The starting design is a 63-residue minibinder set against a Roadblock/LAMTOR2 domain-containing protein from the Asgard group of archaea.

Target sequence: MSSHLDPAKEKELVELLMGLTNYADLDAIAVVSKQGVKLAYFATEDSEADPDLMAAVSAALLMTGDMAASKLELSDLYEVVVRGKDGFVVLSHAGEFLLMGSAKDLTSMGLAVTQMRKYAKEVGELLGQ

Starting binder: RKFIIQIDQPDPDRPGAIRTSIYDIDRTDDPEVDYYHYKLYRFVYDSNGNLLEEDYEEAYMPK

This is the structural model for those sequences.
């Protein structure tokens, strides 16, 4: 029941995602349920990201990260970072949802991790209202 | 620069229906402008993919 977004909350979510794009040079951003269902998706015009694939993989990766953090006694998981040769993906909890950001350029990865942590908290608080 | 954000969520009034909102945002670089202009397209589809509603508006959001 509480996961429904009225128009004002919907716009506020969009404003948060736009804010994230101001600080990090991301090619795609998604807000996804922990079951892998998309709520919100942004991609740049040049992005070849597959949003359905990204949603499904993101939920699985974050769950695995939670388990790893627990088993290795790292306390609460902040984020999972997948760094490839030609890009990266950052995944973070956003309350009952998760926030995903990706880019095909490693230059801003450190900034993206920092900003994603901040915005994931804000997204989680918004969607938990 | 154009930014497209899509939001999909269950329609609260119609079981199985999906409400899609598409924000087509004109992200201006002009430092004297403190807003983004956007076009908002809304669609409601039933579980078979049939279009049930369609809506459009233009508005502004703060930078």
């Amino acid at each position: 029941m509480s996961s429904h977004l009225d128009p004002a909350k919907e716009k506020e979510l969009v404003e948060l995602l736009m804010g994230l794009t101001n600080y990090a040079d991301l090619d795609a951003i998604a807000v996804v349920s922990k079951q892998g269902v998309k709520l919100a998706y942004f991609a740049t015009e040049d992005s070849e990201a597959d949003p359905d694939l990204m949603a499904a993989v993101s939920a699985a990766l974050l769950m695995t990260g939670d388990m790893a953090a627990s088993k290795l006694e790292l306390s609460d998981l902040y984020e999972v970072v997948v760094r490839g040769k030609d890009g990266f993906v950052v995944l973070s909890h956003a309350g009952e949802f998760l926030l995903m950001g990706s880019a095909k350029d490693l230059t801003s990865m450190g900034l993206a991790v920092t900003q994603m942590r901040k915005y994931a908290k804000e997204v989680g608080e918004l969607l938990g209202q | 620069r154009k930014f497209i954000i899509q939001i999909d969520q269950p329609d609260p009034d119609r079981p199985g229906a999906i409400r899609t909102s598409i924000y087509d945002i004109d992200r201006t670089d002009d430092p004297e402008v403190d807003y983004y202009h956007y076009k908002l397209y809304r669609f409601v589809y039933d579980s078979n993919g049939n279009l049930l509603e369609e809506d459009y508006e233009e508005a502004y959001m703060p930078k």

The binder's first strand runs alongside a strand of the target, with backbone hydrogen bonds from binder Gln6 to target Tyr41 and from binder Asp8 to target Leu39. Binder Phe3, Ile5 and Ile7 lie between that target strand and a neighboring helix, among target residues that include Val14, Met18, Ala40 and Phe42. The binder's other strands cover the helix, where Ser21, Tyr23 and Arg42 make polar contacts with target Glu10.

All structures and binding outcomes here come from computer predictions of the complex, with nothing measured. Each variant is compared with the parent, meaning the best design so far, and changes always refer to binder positions.

## Variant 1: I7V/P62D

With I7V/P62D, the variant comes out about level with the parent in the prediction. In the first strand, valine keeps isoleucine's contacts with target Glu10 and Leu39 but no longer reaches Ala40. In the fourth, Pro62 rests against target Glu15, which aspartate only grazes. These losses appear minor, or are offset by new contacts between binder Gln6 and target Tyr41. Neither change is kept.

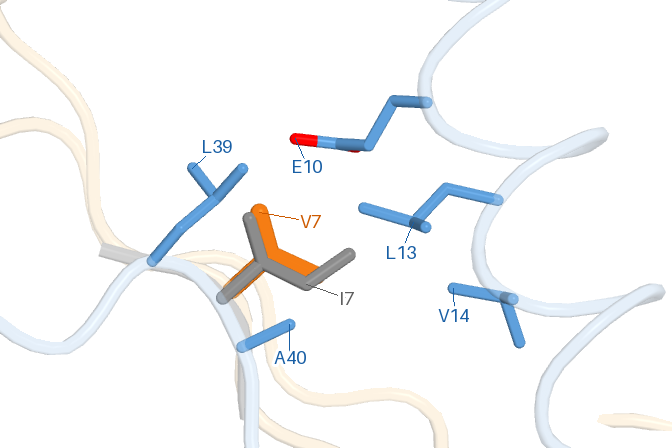
I7V is shown near target Glu10, Leu39 and Ala40, with the old side chain gray, the new one orange and the target's residues blue. The close-ups each come from a single predicted structure, whose polar contacts are dashed; only those that persist from model to model count as bonds in the text.

## Variant 2: Y36S

Y36S comes out ahead in the prediction. Tyr36, in the third strand, touches target Met18 and hydrogen bonds to Asn22, whereas serine makes no lasting contact with the target. Meanwhile, binder Arg27 gains a hydrogen bond to the backbone of target Met18, and binder Gln6 engages target Tyr41. Removing the bulky ring may let the binder settle more comfortably, though the contacts do not establish this. Ser36 joins the parent.

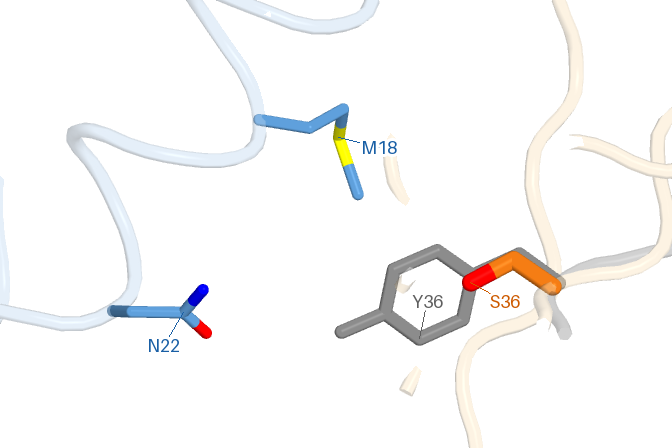
Y36S is shown beside target Met18 and Asn22.

## Variant 3: I7L

The prediction puts I7L on a par with the parent. Leucine retains the contacts with target Glu10 and Ala40 and gives up Leu39. Together with the earlier valine, this suggests that position 7 accepts aliphatic side chains of somewhat different shapes. Ile7 stays.

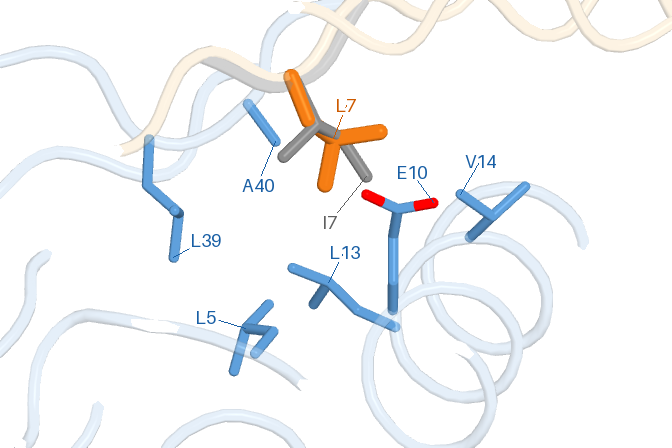
I7L is shown with target Glu10, Leu39 and Ala40.

## Variant 4: I5K/I7V

I5K/I7V comes out far behind in the prediction. In the parent, Ile5 nestles among target Val14, Leu17, Met18 and Phe42, while Ile7 meets Glu10, Leu39 and Ala40. The variant cannot be placed reliably on the target, so there are no new contacts to interpret. Since Val7 was tolerated earlier, lysine is the likelier cause: burying a charge among nonpolar side chains costs it its surrounding water and offers no partner in return. Both changes are dropped.

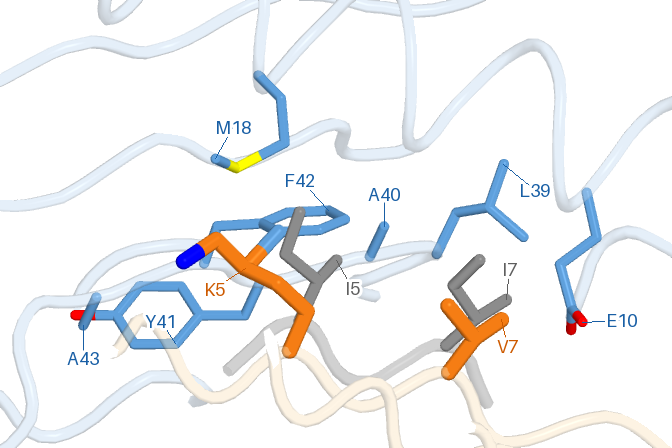
I5K/I7V is shown with target Glu10, Met18, Leu39, Ala40 and Phe42.

## Variant 5: I5V

I5V moves ahead of the parent in the prediction. Valine still touches target Val14 and Phe42, but loses isoleucine's contacts with Leu17 and Met18. Nearby, binder Ile4 gains a backbone hydrogen bond to target Ala43, and binder Phe3 trades target Thr21 for Thr44. A smaller side chain that remains nonpolar may let the two strands pair over a longer stretch. Val5 is carried forward.

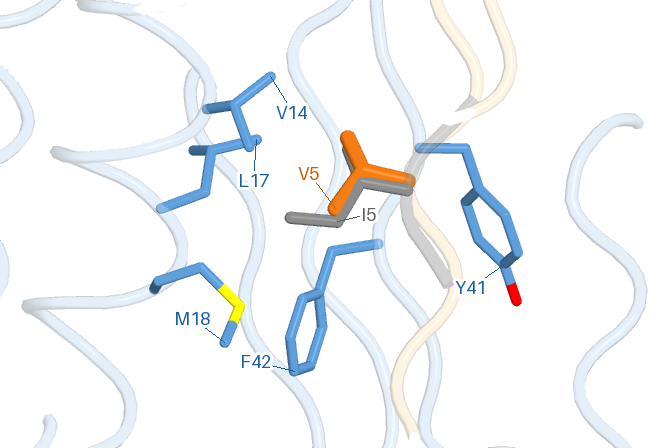
I5V is shown among target Val14, Leu17, Met18 and Phe42.

## Variant 6: F3W/F43Y

In the prediction, F3W/F43Y comes out ahead. Phe3 contacts target Met18, Phe42 and Thr44. Tryptophan keeps these and extends to Thr21, Leu26, Asp27 and Ala43, spanning the space between the target's helix and sheet. Binder position 43, in the third strand, has no persistent target contact with either side chain. The larger ring at position 3 is therefore the more plausible source of the gain, although the changes are not tested separately. Both enter the parent.

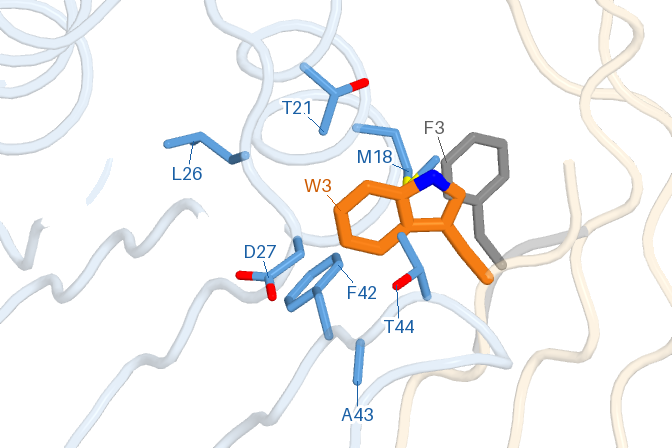
F3W is shown with target Met18, Thr21, Leu26, Asp27, Phe42, Ala43 and Thr44.

## Variant 7: W3G/D8M

The pair W3G/D8M falls far behind in the prediction. Glycine leaves only a faint contact with target Phe42 where tryptophan filled a broad pocket, and its flexibility may also loosen the strand. Met8 preserves the backbone bond to target Leu39, but replaces aspartate's salt bridge to target Lys38 with simple packing. Binder Lys2 also loses its backbone bond to target Glu45. The emptied pocket probably matters most, though either change could contribute. The parent stands.

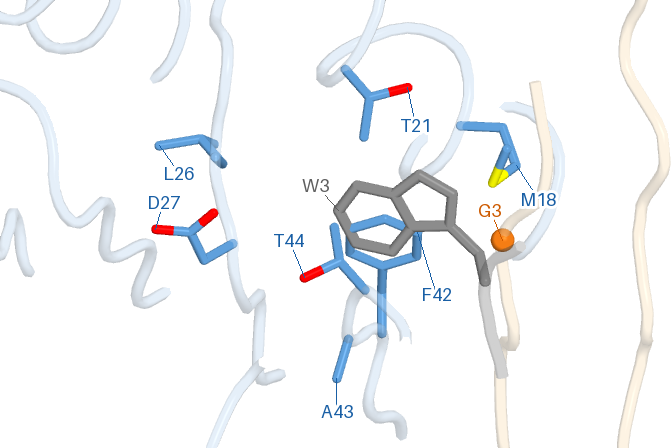
W3G is shown with target Met18, Thr21, Leu26 and Phe42.

## Variant 8: R1A/V5R

R1A/V5R leaves the variant far behind the parent in the prediction. Alanine still touches target Thr44 but cannot form Arg1's salt bridge to Asp25. Arg5 reaches target Met18 as well as valine's partner Phe42, while binder Trp3 loses its own contact with Met18. As with lysine, a long, charged side chain seems poorly suited to the nonpolar site at position 5, although the lost salt bridge may add to the cost. Neither change is retained.

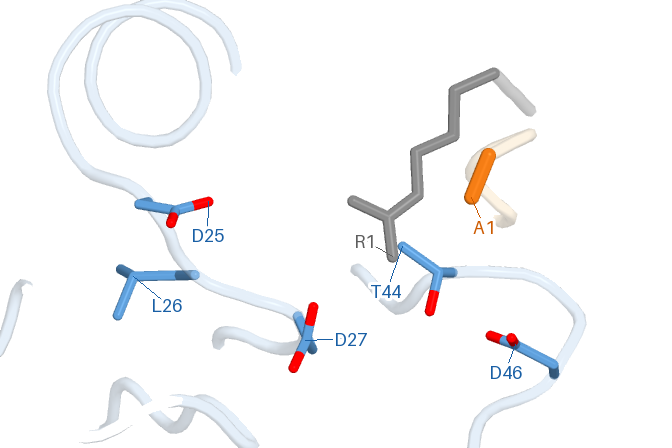
R1A is shown near target Asp25 and Thr44.

## Variant 9: R1N/I4A

The prediction finds little to choose between R1N/I4A and the parent. Asparagine gives up Arg1's contacts with target Asp25 and Thr44. Ala4 keeps the bond to target Ala43, which uses the backbone and needs no particular side chain. The terminal salt bridge thus looks dispensable here, which points more strongly to Arg5 as the trouble in the previous variant. The parent keeps Arg1 and Ile4.

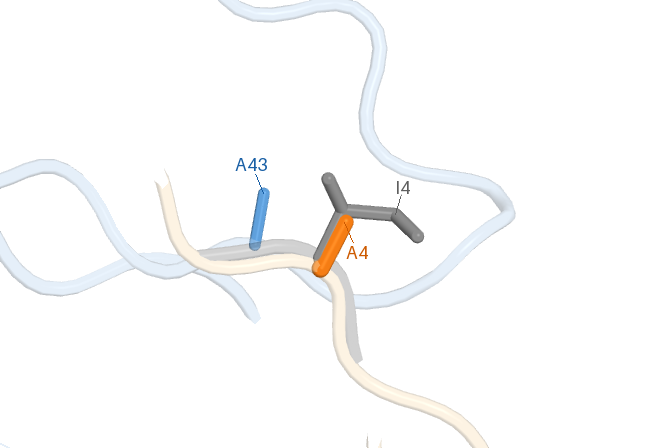
I4A is shown beside target Ala43.

## Variant 10: Q9Y/K63F

Q9Y/K63F comes out ahead of the parent in the prediction. Gln9, toward the end of the first strand, touches target Leu5 and hydrogen bonds to its backbone. Tyrosine instead lies along Leu5, Asp6 and Glu10 and hydrogen bonds to Glu10, combining a broad ring with a polar tip. At the binder's C-terminus, Lys63's backbone-mediated hydrogen bond with target Asn22 gives way to phenylalanine contacts with Met18 and Asn22. Either change could account for the gain, and both are kept.

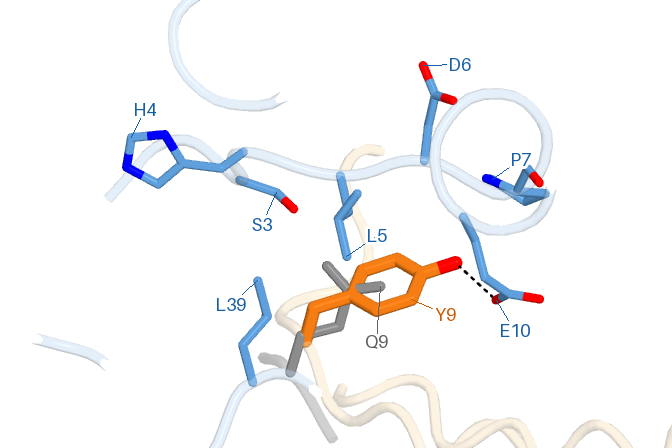
Q9Y is shown with target Leu5, Asp6 and Glu10.

## Variant 11: K2R/F63K

With K2R/F63K, the design pulls ahead in the prediction. Arg2 keeps lysine's backbone bond and packing with target Glu45 and adds a salt bridge to it, an interaction well suited to arginine's broad, charged end. Restoring Lys63 removes phenylalanine's packing and leaves only a glancing contact with target Asn22, while binder Met61 now reaches target Met18. The new salt bridge is a plausible explanation, though it is not isolated, and the terminal ring appears unnecessary. This variant becomes the parent.

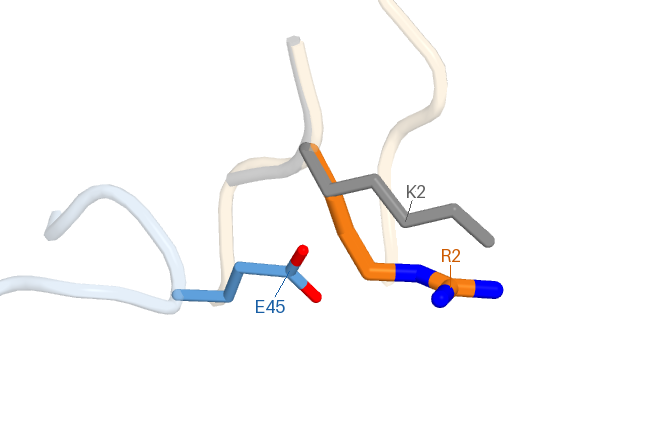
K2R is shown next to target Glu45.

## Variant 12: Y9F/P12E

Y9F/P12E comes out behind in the prediction. Lacking tyrosine's hydroxyl, Phe9 loses the hydrogen bond to target Glu10, and its contacts shift to Ser3, His4, Leu5 and Leu39. In the following binder loop, Glu12 touches target Asp6 as proline does, but brings two negative charges together. The lost bond and the repulsion are both reasonable suspects, and the variant is set aside.

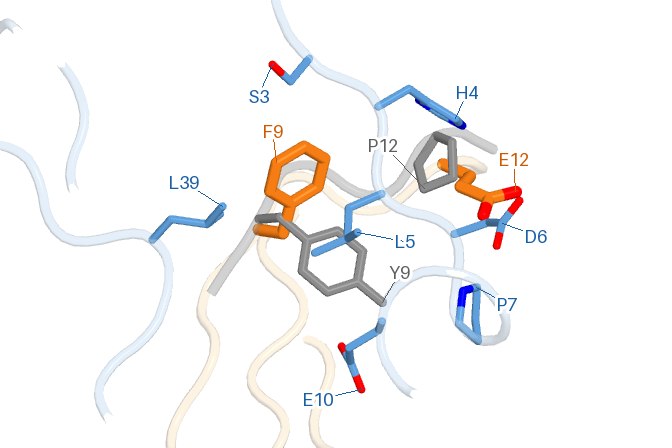
Y9F/P12E is shown with target Ser3, His4, Leu5, Asp6, Glu10 and Leu39.

## Variant 13: Y9I

On its own, Y9I trails the parent in the prediction. Isoleucine touches target Leu5 and Leu39, but loses tyrosine's contacts with Asp6 and Glu10, including the hydrogen bond. Binder Arg42 also lets go of target Pro7. This single change supports the idea that position 9 benefits from reaching Glu10 with a polar group, which neither isoleucine nor phenylalanine has. Tyr9 remains.

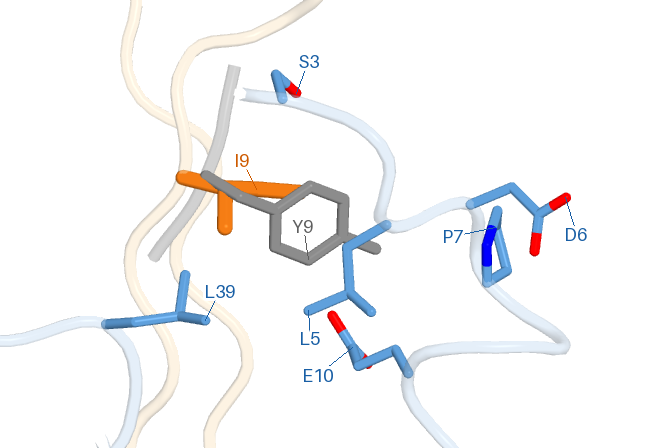
Y9I is shown with target Leu5, Asp6, Glu10 and Leu39.

## Variant 14: R19M/K63Y

The prediction places R19M/K63Y behind the parent. In the second strand, methionine touches target Pro7 just as arginine does, and Tyr63, like lysine, only brushes target Asn22. Those contacts do little to explain the result. Binder Arg42 loses its packing and hydrogen bond with target Pro7, and removing a positive charge near target Glu10 might also matter. Neither change goes forward.

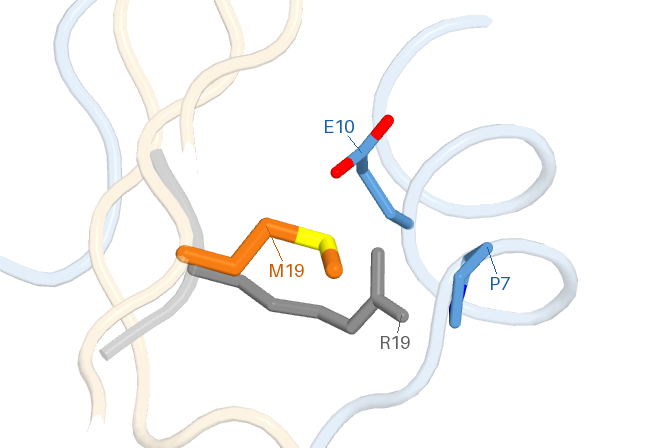
R19M is shown near target Pro7 and Glu10.

## Variant 15: I25F

I25F comes out far behind the parent in the prediction. Ile25, in the second strand, rests on target Met18, and phenylalanine adds a contact with Val14. However, binder Trp3 loses target Met18 and binder Ile7 loses target Glu10. The rigid ring may crowd the target helix and disturb the fit of its neighbors, so that an added nonpolar contact costs more than it brings. Ile25 is retained.

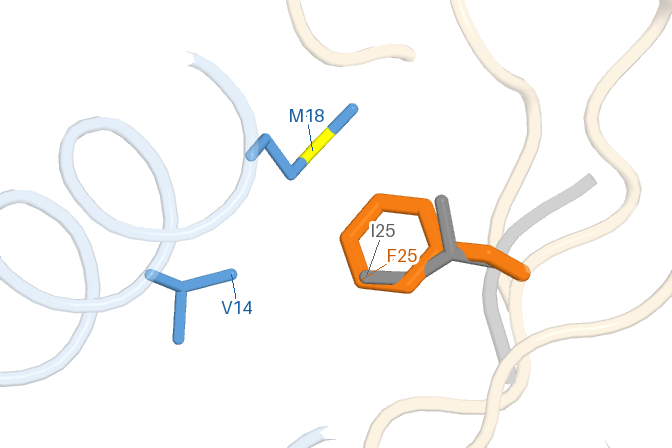
I25F is shown against target Val14 and Met18.

## Variant 16: W3M/D8M

In the prediction, W3M/D8M drops far behind. Met3 reaches only target Met18 and Phe42, abandoning tryptophan's contacts with Thr21, the stretch from Leu26 to Ala28, Ala43 and Thr44. Binder Arg1 loses its target contacts too, while Met8 keeps aspartate's backbone bond to target Leu39. A nonpolar chain seems unable to stand in for the broad ring, although D8M also accompanied glycine and could share the blame in both cases. The parent is unchanged.

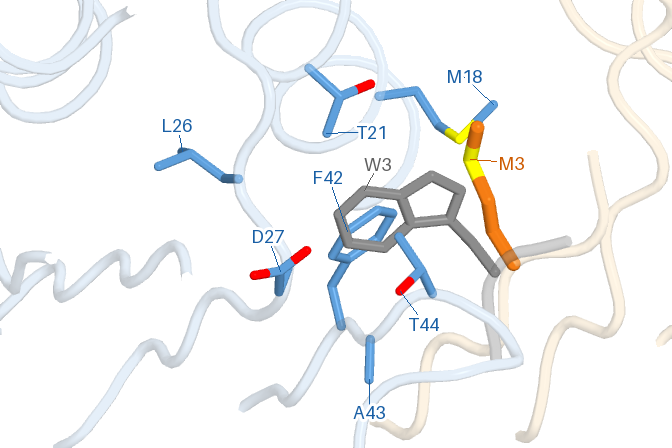
W3M is shown with target Met18, Thr21, Leu26, Asp27 and Phe42.

## Variant 17: W3K/I25M

W3K/I25M lands far behind the parent in the prediction. Lysine retains only target Met18 and Phe42 from tryptophan's wide footprint and brings a charge against them, and binder Arg1 again comes away from the target. Met25 touches target Met18 as isoleucine does, though its own effect is unknown. A large setback now appears without D8M, strengthening the inference that losing Trp3 is costly. Both changes are discarded.

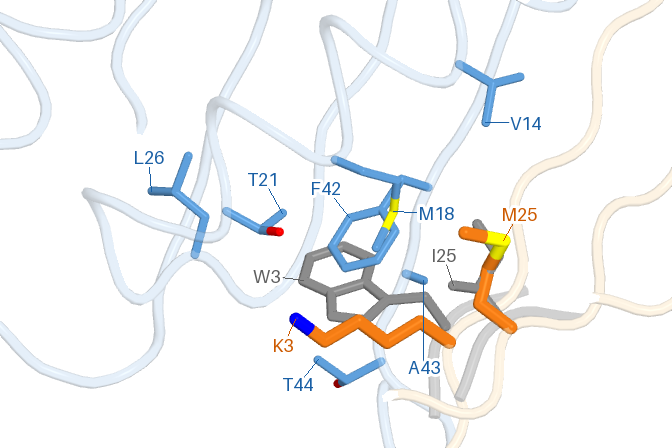
W3K/I25M is shown with target Val14, Met18, Thr21, Leu26 and Phe42.

## The resulting design

The best design overall is variant 11, which carries K2R/F3W/I5V/Q9Y/Y36S/F43Y relative to the start. It comes out far ahead of the starting design in the prediction, with a confidently modelled interface.

Final binder: RRWIVQIDYPDPDRPGAIRTSIYDIDRTDDPEVDYSHYKLYRYVYDSNGNLLEEDYEEAYMPK

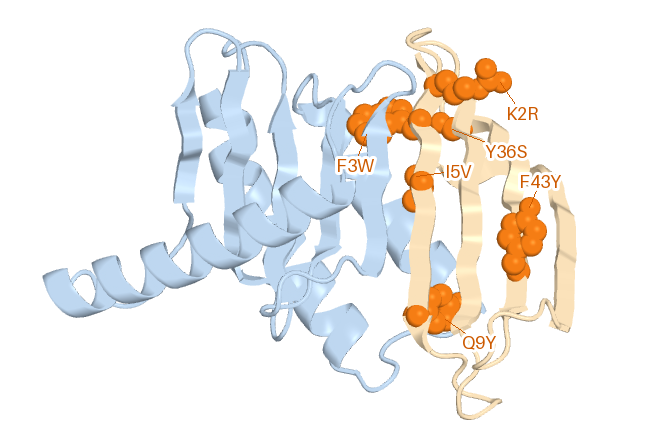
The whole final complex is shown with the target pale blue, the binder pale orange and the side chains that differ from the start as orange spheres.

## What this target wants from a binder

The predictions favor a first strand that extends the target's sheet, with binder positions 2, 4, 6 and 8 making backbone bonds to target Glu45, Ala43, Tyr41 and Leu39. Between them, the preferred side chains are a broad tryptophan at position 3, filling the pocket around target Met18, Leu26 and Phe42, and a small, nonpolar valine at position 5. Position 7 accepts isoleucine, leucine or valine.

At the ends of this strand, the favored design uses polar interactions. Arg2 pairs with target Glu45, and Tyr9 joins binder Ser21, Tyr23 and Arg42 around target Glu10. Over the helix, the predictions prefer isoleucine at position 25 and a small serine at position 36, while the side chains at positions 1 and 4 seem less demanding.

The predictions argue against a positive charge at position 5, a small or flexible replacement for Trp3, a phenylalanine at position 25 and a purely nonpolar side chain at position 9. More tentatively, they discourage an acidic residue beside target Asp6 and the loss of binder Arg19. Added bulk appears useful where the target has room for it, as at position 3, while at positions 5 and 36 the computed fit improves with less.